# Designing a minibinder for a fungal lipid transfer protein

A protein surface lined with serine, threonine and charged side chains offers little grease to bury. Its polar groups are already comfortable in water, so a binder has to replace that water with well-placed hydrogen bonds of its own. That was the problem posed by this site on a phosphatidylglycerol/phosphatidylinositol transfer protein from Hypocreales fungi. All the structures here were computed, and every effect on binding was a prediction drawn from a modelled interface, with nothing measured.

Target sequence: MMYLVKILRFALLFTTTAQAVTNFDNAPSGAHYAKGSGEPVCSVSGTTVTCTNTAIEGVGNTNAVVKLDVTSTISGVCHNPGTNNKVVEPFSKSTTKETSSSLTSTKNGRIVVPAQTTTGVSTEAFLETFTCPNPNWTPEVTSNVLTYEYTLTFAGFTEPAIRITG

Starting binder, 66 residues: VNENRKVIHTDTERTYFEYKGKMYTFEEVELTYDDGTKEKLEPRLYREDGTEAEIDPELMKYMFGQ

Predicted complex (target, then binder):
Amino acid sequence: MMYLVKILRFALLFTTTAQAVTNFDNAPSGAHYAKGSGEPVCSVSGTTVTCTNTAIEGVGNTNAVVKLDVTSTISGVCHNPGTNNKVVEPFSKSTTKETSSSLTSTKNGRIVVPAQTTTGVSTEAFLETFTCPNPNWTPEVTSNVLTYEYTLTFAGFTEPAIRITG
Amino acid sequence: VNENRKVIHTDTERTYFEYKGKMYTFEEVELTYDDGTKEKLEPRLYREDGTEAEIDPELMKYMFGQ
Repeated sequence: MMYLVKILRFALLFTTTAQAVTNFDNAPSGAHYAKGSGEPVCSVSGTTVTCTNTAIEGVGNTNAVVKLDVTSTISGVCHNPGTNNKVVEPFSKSTTKETSSSLTSTKNGRIVVPAQTTTGVSTEAFLETFTCPNPNWTPEVTSNVLTYEYTLTFAGFTEPAIRITG
Repeated sequence: VNENRKVIHTDTERTYFEYKGKMYTFEEVELTYDDGTKEKLEPRLYREDGTEAEIDPELMKYMFGQ
């Protein structure tokens, strides 16, 4: 006798709505990547994020701002060494390092976007300055989560024309 | 100091932390001007609602583990 439990598999579809990296609706009419240019590519090495250069044409006399934010979210615990190193109190801090550059369009309606590099806060650098609420307690970092956001925003627009996250 | 110099680059560090049960942002800014000179602005402290708060010495010791 086959008891048919057809497990109705509701696949919980995590449909993430992907945002376009490039959206030239947020740019002057006719904006496009220059020949030989394209979307910047961001890569992570240690705590340093580097995003490649690009160039955009068809922007008229419109200026832009490029930004690269790197956020280190450092979490851990404080130990009391006098109680067999007992965990006493958790901690979590976030530090964002941002670079920002003002970019001027040329007379040919072109914006050159230099490569961007931003270095986040390392665990070692964090521990140089962090003190537990009781200075006799010993900090232990249990995670350092690094995220980043690259944006290019044209003057007169509230949303970026280029947005890359990781 | 060239009064007509323009800011071309900004380096900002923001630290988000809890102090005495309230959330704060400690902000440090360095400007780079078109003549190559740099200016480090005085640090600022912001409350969660974005208003500027006073930086007291005890908060600085907490932030920097002094």

In the starting model, the binder's first strand ran antiparallel to a strand of the target. Binder residues Ile8, Thr10, Thr12, Arg14 and Tyr16 paired backbone to backbone with target residues Ser102, Ser100, Glu98, Thr96 and Ser94, respectively. Near the binder's C-terminus, Phe64 and Gly65 met the target around Thr129 and Thr131. Each step mutated the working design, meaning the best one so far, and was judged against it.

Step 1. With I8R/E13R, the binder was predicted to bind far worse than the starting design. Binder Ile8 had paired with the backbone of target Ser102, whereas Arg8 only grazed Thr104. Binder Glu13 had rested against target Thr95 and Lys97, whereas Arg13 lay on Thr99, and the binder as a whole sat differently. A positive charge in place of a negative one beside Lys97 may have been unwelcome, but the two mutations could not be judged separately. Both were dropped.

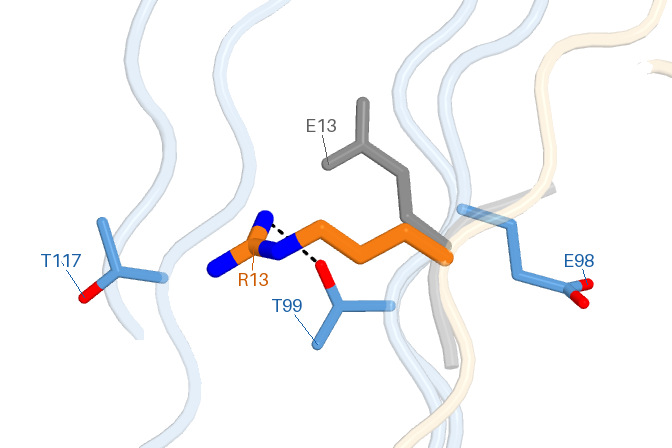
E13R near target Glu98, Thr99 and Thr117, with the old binder laid onto the new pose and the old side chain in gray, the new one in orange and target residues in blue. Throughout, dashed lines are the polar contacts of just the one model drawn; the text goes by what most predictions agree on, which may be fewer bonds.

Step 2. T12W came next, and its modelled binding was weaker than the working design's. Binder Thr12 had paired with the backbone of target Glu98. Trp12 paired with Ser100 instead and leaned on Ser101 and Ser102. The large ring found a surface to cover, but apparently at the cost of the original register, the alignment that sets which residues face each other across the strands. Thr12 stayed.

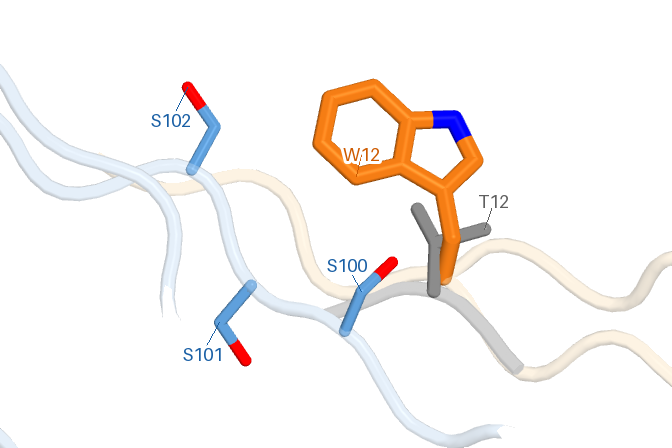
T12W with target Ser100, Ser101 and Ser102, the old binder laid onto the new pose.

Step 3. With V7I/T12G in place, the binder fell far short of the working design in predicted binding. Binder Val7 had only brushed target Ser102, while Thr12 had paired with Glu98. The variant could not be placed on the target with any confidence, so there were no new contacts to read. Threonine favors strands and glycine loosens them, which made T12G the likelier culprit, though V7I was not cleared. Neither was kept.

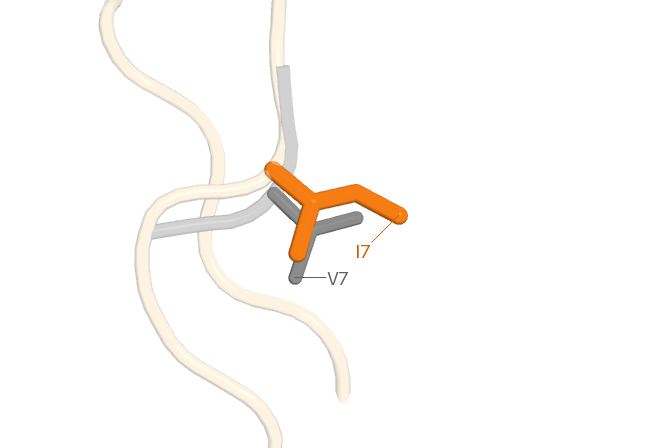
V7I, with the variant laid onto the earlier design's pose and no target residue close enough to draw.

Step 4. H9N shifted predicted binding favorably. Binder His9 had packed against target Thr99 and hydrogen-bonded to Ser101 and the backbone of Ser100. Asn9 hydrogen-bonded to Thr99 and Ser101, and nearby binder Asp11 gained a hydrogen bond to Thr99 as well. A compact amide can both donate and accept hydrogen bonds, so it plausibly suited these hydroxyl-bearing residues better than the ring had. This variant became the working design.

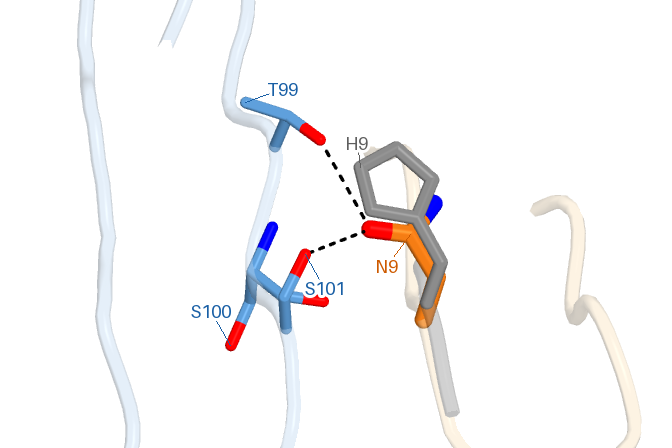
H9N with target Thr99, Ser100 and Ser101.

Step 5. If M63L was made, the binder was expected to bind about equally well. Met63, in the binder's helix, had made a backbone hydrogen bond to target Lys93, which Leu63 only skimmed. Elsewhere, binder Thr15 picked up a hydrogen bond to target Thr95. The swap between similarly sized hydrophobic residues seemed to trade one small contact for another, and it was not adopted.

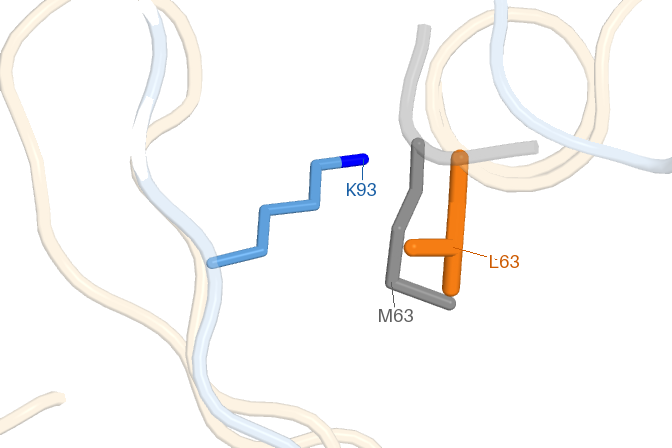
M63L beside target Lys93.

Step 6. The pair M23K/M63L gave stronger predicted binding than the working design. Position 23, on the binder's second strand, had no lasting contact with the target as either methionine or lysine, and Leu63 again gave up the backbone bond to target Lys93. The gains came next door: the backbone of binder Tyr62 bonded to Lys93, while Phe64 packed against target Thr129 and paired with the backbone of Thr131. Since M63L alone had been neutral, Lys23 probably mattered, by itself or together with Leu63, though the contacts did not show how. Both mutations joined Asn9 in the working design.

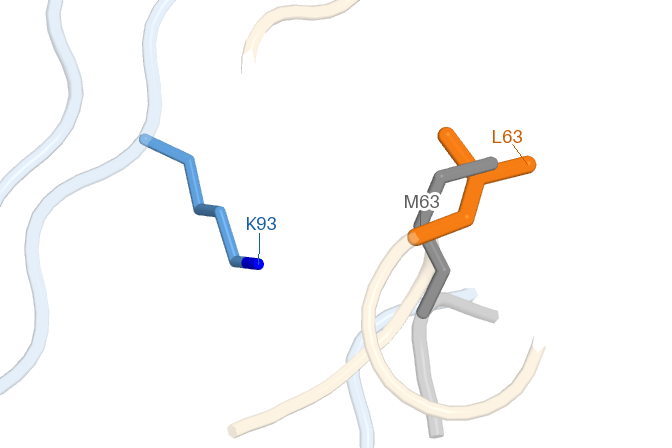
M63L beside target Lys93, in the variant that also carried M23K.

Step 7. With D11N in place, the binder was computed to underperform the working design by a wide margin. Binder Asp11 had hydrogen-bonded to target Thr99, but Asn11 bonded to Ser101 in a different pose. The two side chains are nearly the same shape, yet aspartate is a charged hydrogen-bond acceptor and asparagine is neutral. The carboxylate therefore seemed to help fix the binder's place along the strand, and Asp11 was retained.

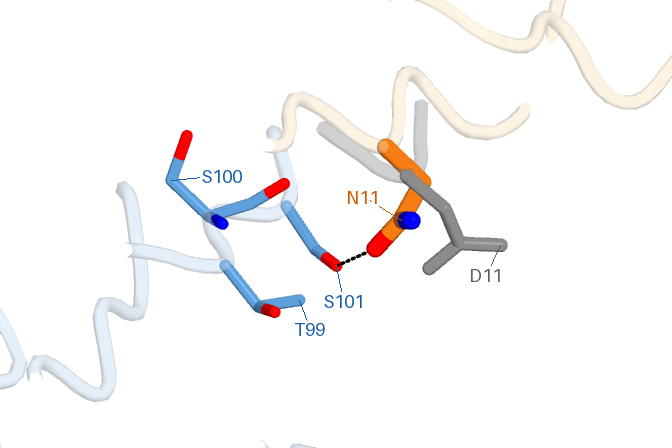
D11N with target Thr99, Ser100 and Ser101, the old binder laid onto the new pose.

Step 8. N9H/Q66N moved predicted binding in an unfavorable direction. Restoring histidine at binder position 9 exchanged the hydrogen bond to target Thr99 for one to the backbone of Ser100, while keeping Ser101. Binder Gln66 had bonded to the backbone of target Pro90 and packed against Phe91 and Pro133, but the shorter Asn66 held no consistent contact. Step 4 suggested that the histidine cost something, and the lost reach at the tail may have added to it. Both mutations were discarded.

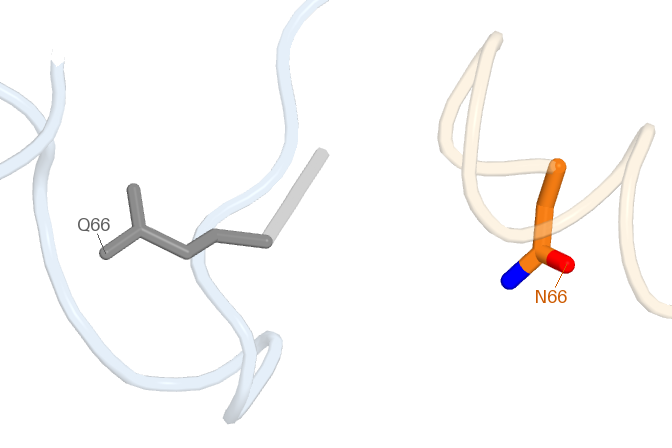
Q66N, with the old binder laid onto the new pose and no target residue near enough to draw.

Step 9. When I8Y/D11N was made, the binder was predicted to bind far worse. The pose changed, with the backbone of binder Tyr8 bonding to target Thr104 where Ile8 had paired with Ser102. Binder position 11 again switched from target Thr99 to Ser101. D11N had done similar damage alone, so this step showed only that tyrosine did not rescue it. The working design was unchanged.

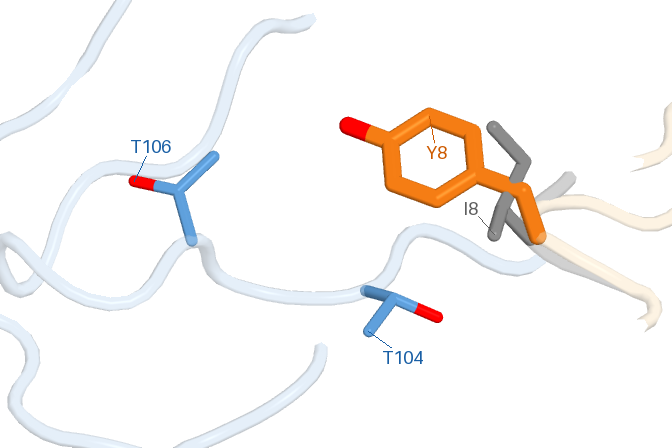
I8Y with target Thr104 and Thr106, the old binder laid onto the new pose.

Step 10. F64V gave a binder whose modelled binding was about as strong as the working design's. Like Phe64 before it, binder Val64 packed against target Thr129 and paired with the backbone of Thr131. A small hydrophobic side chain was apparently enough for this contact, with no need for an aromatic ring. As there was no clear gain, Phe64 stayed.

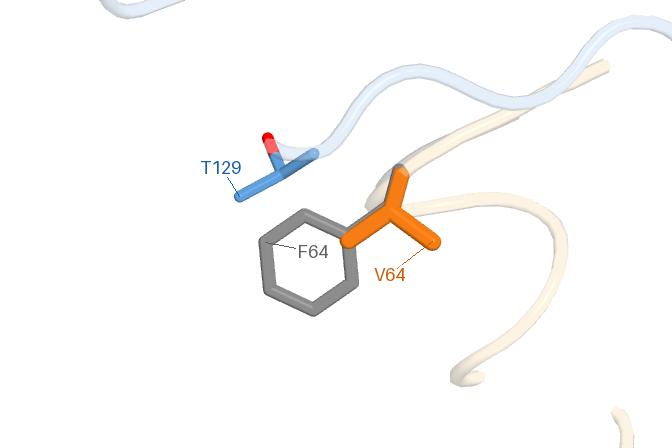
F64V beside target Thr129.

Step 11. With Y16R/Y62V in place, predicted binding fell below that of the working design. Binder Arg16 kept the backbone pairing with target Ser94 but lost the tyrosine's packing there, and Val62 kept the backbone bond to target Lys93. Binder Thr15 gained a bond to Thr95, and the tail rearranged: Phe64 left Thr129, Gly65 lost its backbone bond to Lys93, and Gln66 packed on Thr131 instead of Pro133. Either tyrosine might have been supporting that end of the interface, and both were retained.

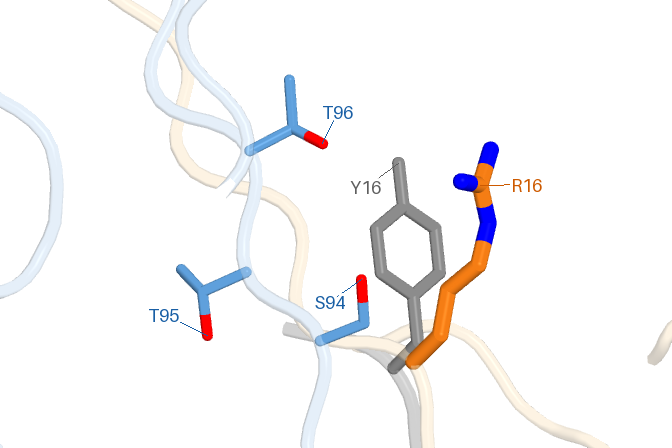
Y16R with target Ser94, Thr95 and Thr96.

Step 12. I8F/F17R, placed in the working design, sharply reduced predicted binding. Binder Phe8 still paired with target Ser102, and Arg17 packed against target Lys93, which Phe17 had only lightly touched. However, binder Asn9 lost its bond to Thr99, Tyr62 lost its bond to Lys93, and Phe64 came off Thr129. Bringing arginine against lysine may have cost more in repulsion than it gained in packing, although Phe8 could also have contributed. Neither mutation was kept.

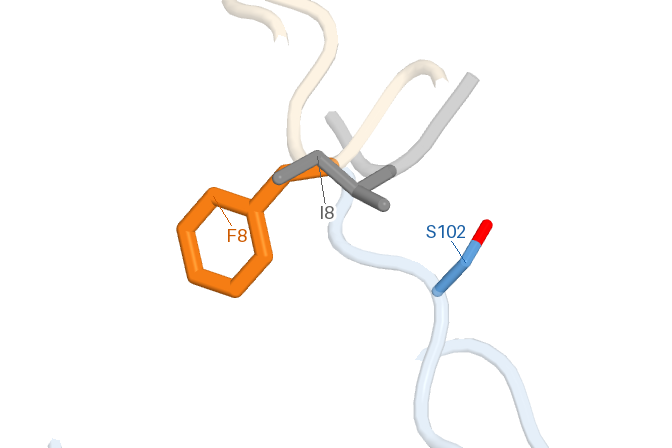
I8F beside target Ser102.

Step 13. If I8A/E13L was made, the binder was expected to bind much worse. Binder Ala8 had no stable contact in place of the pairing with target Ser102. Leu13 merely brushed target Glu98 and Thr99, having left Glu13's seat on Thr95 and Lys97. As in step 1, changing these two positions together altered the pose, perhaps through losing a strand-favoring isoleucine, a negative charge near Lys97, or both. The pair was dropped.

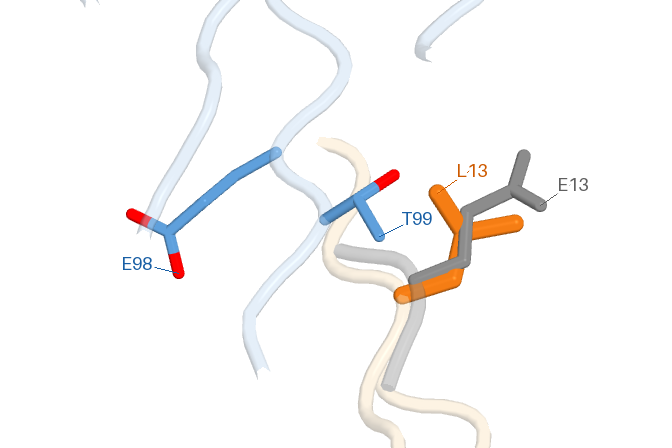
E13L with target Glu98 and Thr99, the old binder laid onto the new pose.

Step 14. T15A produced weaker computed binding than the working design. Binder position 15 made only glancing contact with target Ser94 and Thr95, both before and after. The losses lay elsewhere, as binder Tyr62 and Gly65 gave up their backbone bonds to target Lys93 and Phe64 stopped packing on Thr129. The local contacts did not explain this, though threonine's branched side chain may have steadied the strand better than alanine. Thr15 stayed.

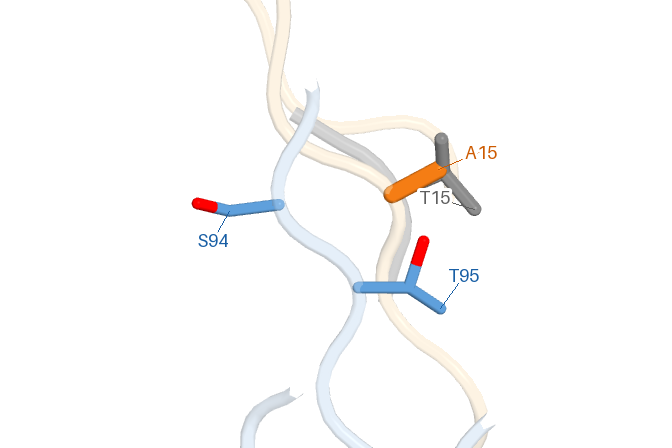
T15A with target Ser94 and Thr95.

Step 15. With L63W in place, the binder underperformed the working design in the prediction. Binder Trp63 touched target Lys93 as faintly as Leu63 had. Its neighbors fared worse, with Tyr62 losing its bond to Lys93 and Phe64 losing its contacts with target Thr129 and Thr131. A position that had accepted methionine and leucine may have lacked room for a bulky indole. The mutation was discarded.

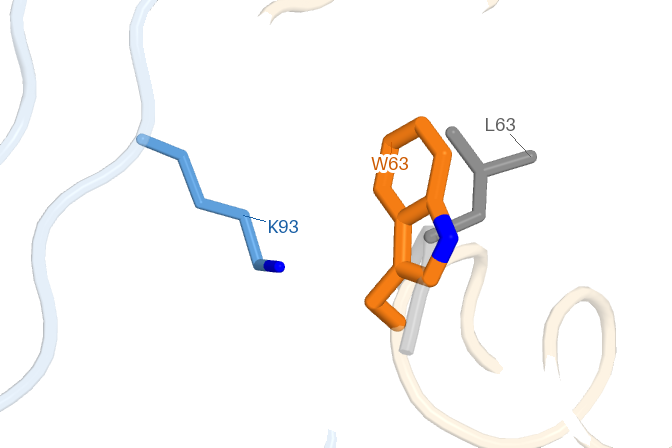
L63W beside target Lys93.

Step 16. R14K shifted modelled binding unfavorably. Binder Lys14 kept the backbone pairing with target Thr96 but did not reproduce Arg14's salt bridge to target Glu98. Binder Tyr62 also lost its bond to Lys93, and Phe64 let go of Thr129 and Thr131. Positive charge alone was evidently insufficient, probably because arginine reaches farther and its flat guanidinium group fits a carboxylate well. Arg14 was retained.

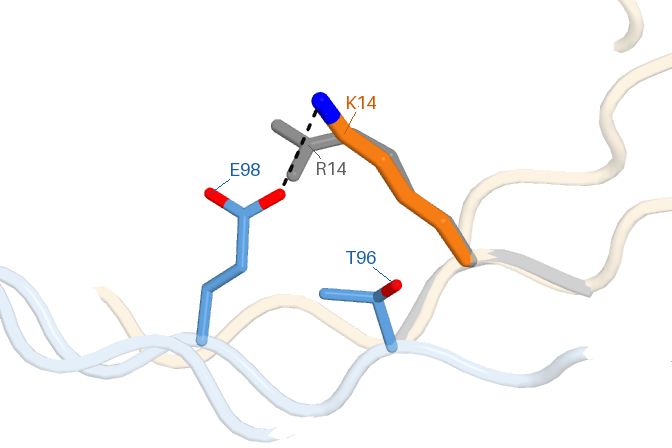
R14K with target Thr96 and Glu98.

Step 17. When D11T/E13V was made, predicted binding was far worse. Binder Thr11 bonded to target Ser101 instead of Thr99, and Val13 packed on Thr99 instead of Thr95 and Lys97, so both had moved along the target strand in a new pose. Threonine and valine are good strand formers, but that did not preserve the alignment. Removing the two carboxylates was a plausible cause, with their separate shares unknown. Neither mutation was adopted.

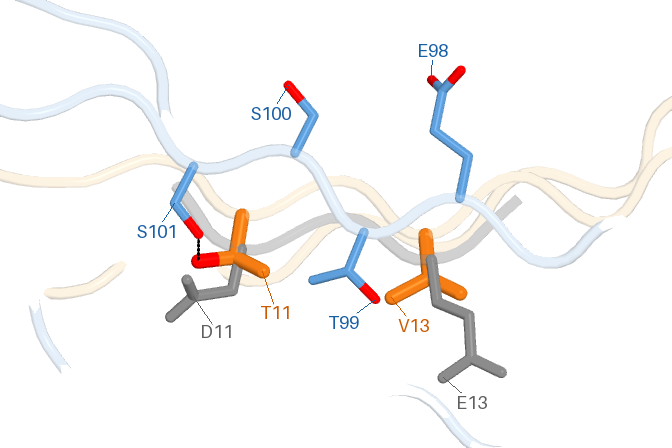
D11T/E13V with target Glu98, Thr99, Ser100 and Ser101, the old binder laid onto the new pose.

Step 18. R14Q gave far weaker predicted binding than the working design. Binder Gln14 still paired with the backbone of target Thr96, but the salt bridge to Glu98 was gone. Binder Thr15 gained a bond to Thr95, while Tyr62 and Phe64 lost the same contacts as in step 16. The drop was steeper than with lysine, suggesting that positive charge had some value here even without a salt bridge. Arg14 stayed.

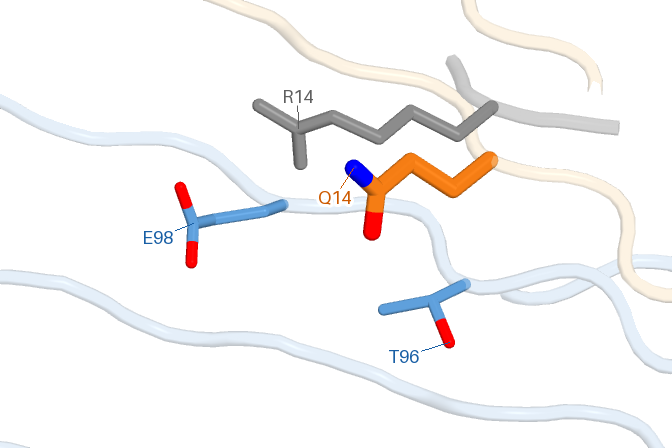
R14Q with target Thr96 and Glu98.

The best design overall was the one from step 6, carrying H9N/M23K/M63L. It was predicted to bind better than the starting design, and its interface was modelled with confidence.

Final sequence: VNENRKVINTDTERTYFEYKGKKYTFEEVELTYDDGTKEKLEPRLYREDGTEAEIDPELMKYLFGQ

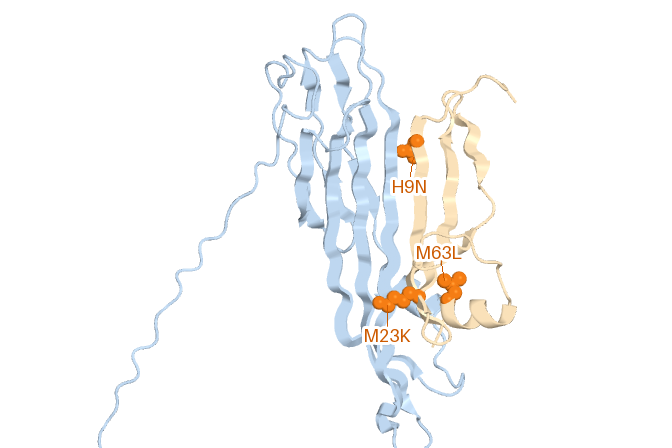
The final complex, with the target in pale blue, the binder in pale orange and the side chains that differ from the start as orange spheres.

For this target, the predictions favored a binder strand held in one register, with Ile8, Thr10, Thr12, Arg14 and Tyr16 pairing along the target backbone from Ser102 to Ser94. Side chains appeared to secure that alignment. The clearest preferences were a small amide at binder position 9 for target Thr99 and Ser101, aspartate at 11 for Thr99, and arginine at 14 for Glu98. Threonine did better than tryptophan at 12 and better than alanine at 15. Ile8, Tyr16 and Glu13, the last resting on target Thr95 and Lys97, also looked worth keeping, though they were only changed in paired mutations.

The predictions also favored a well-seated C-terminus, with the backbones of binder Tyr62 and Gly65 bonded to target Lys93 and Gln66 reaching Pro90, Phe91 and Pro133. Binder position 64 accepted either phenylalanine or valine against target Thr129, and leucine at 63 did best alongside lysine at 23. The changes to avoid were removing the charge at 11 or 14, shortening Arg14 to lysine, and putting tryptophan at 12 or 63.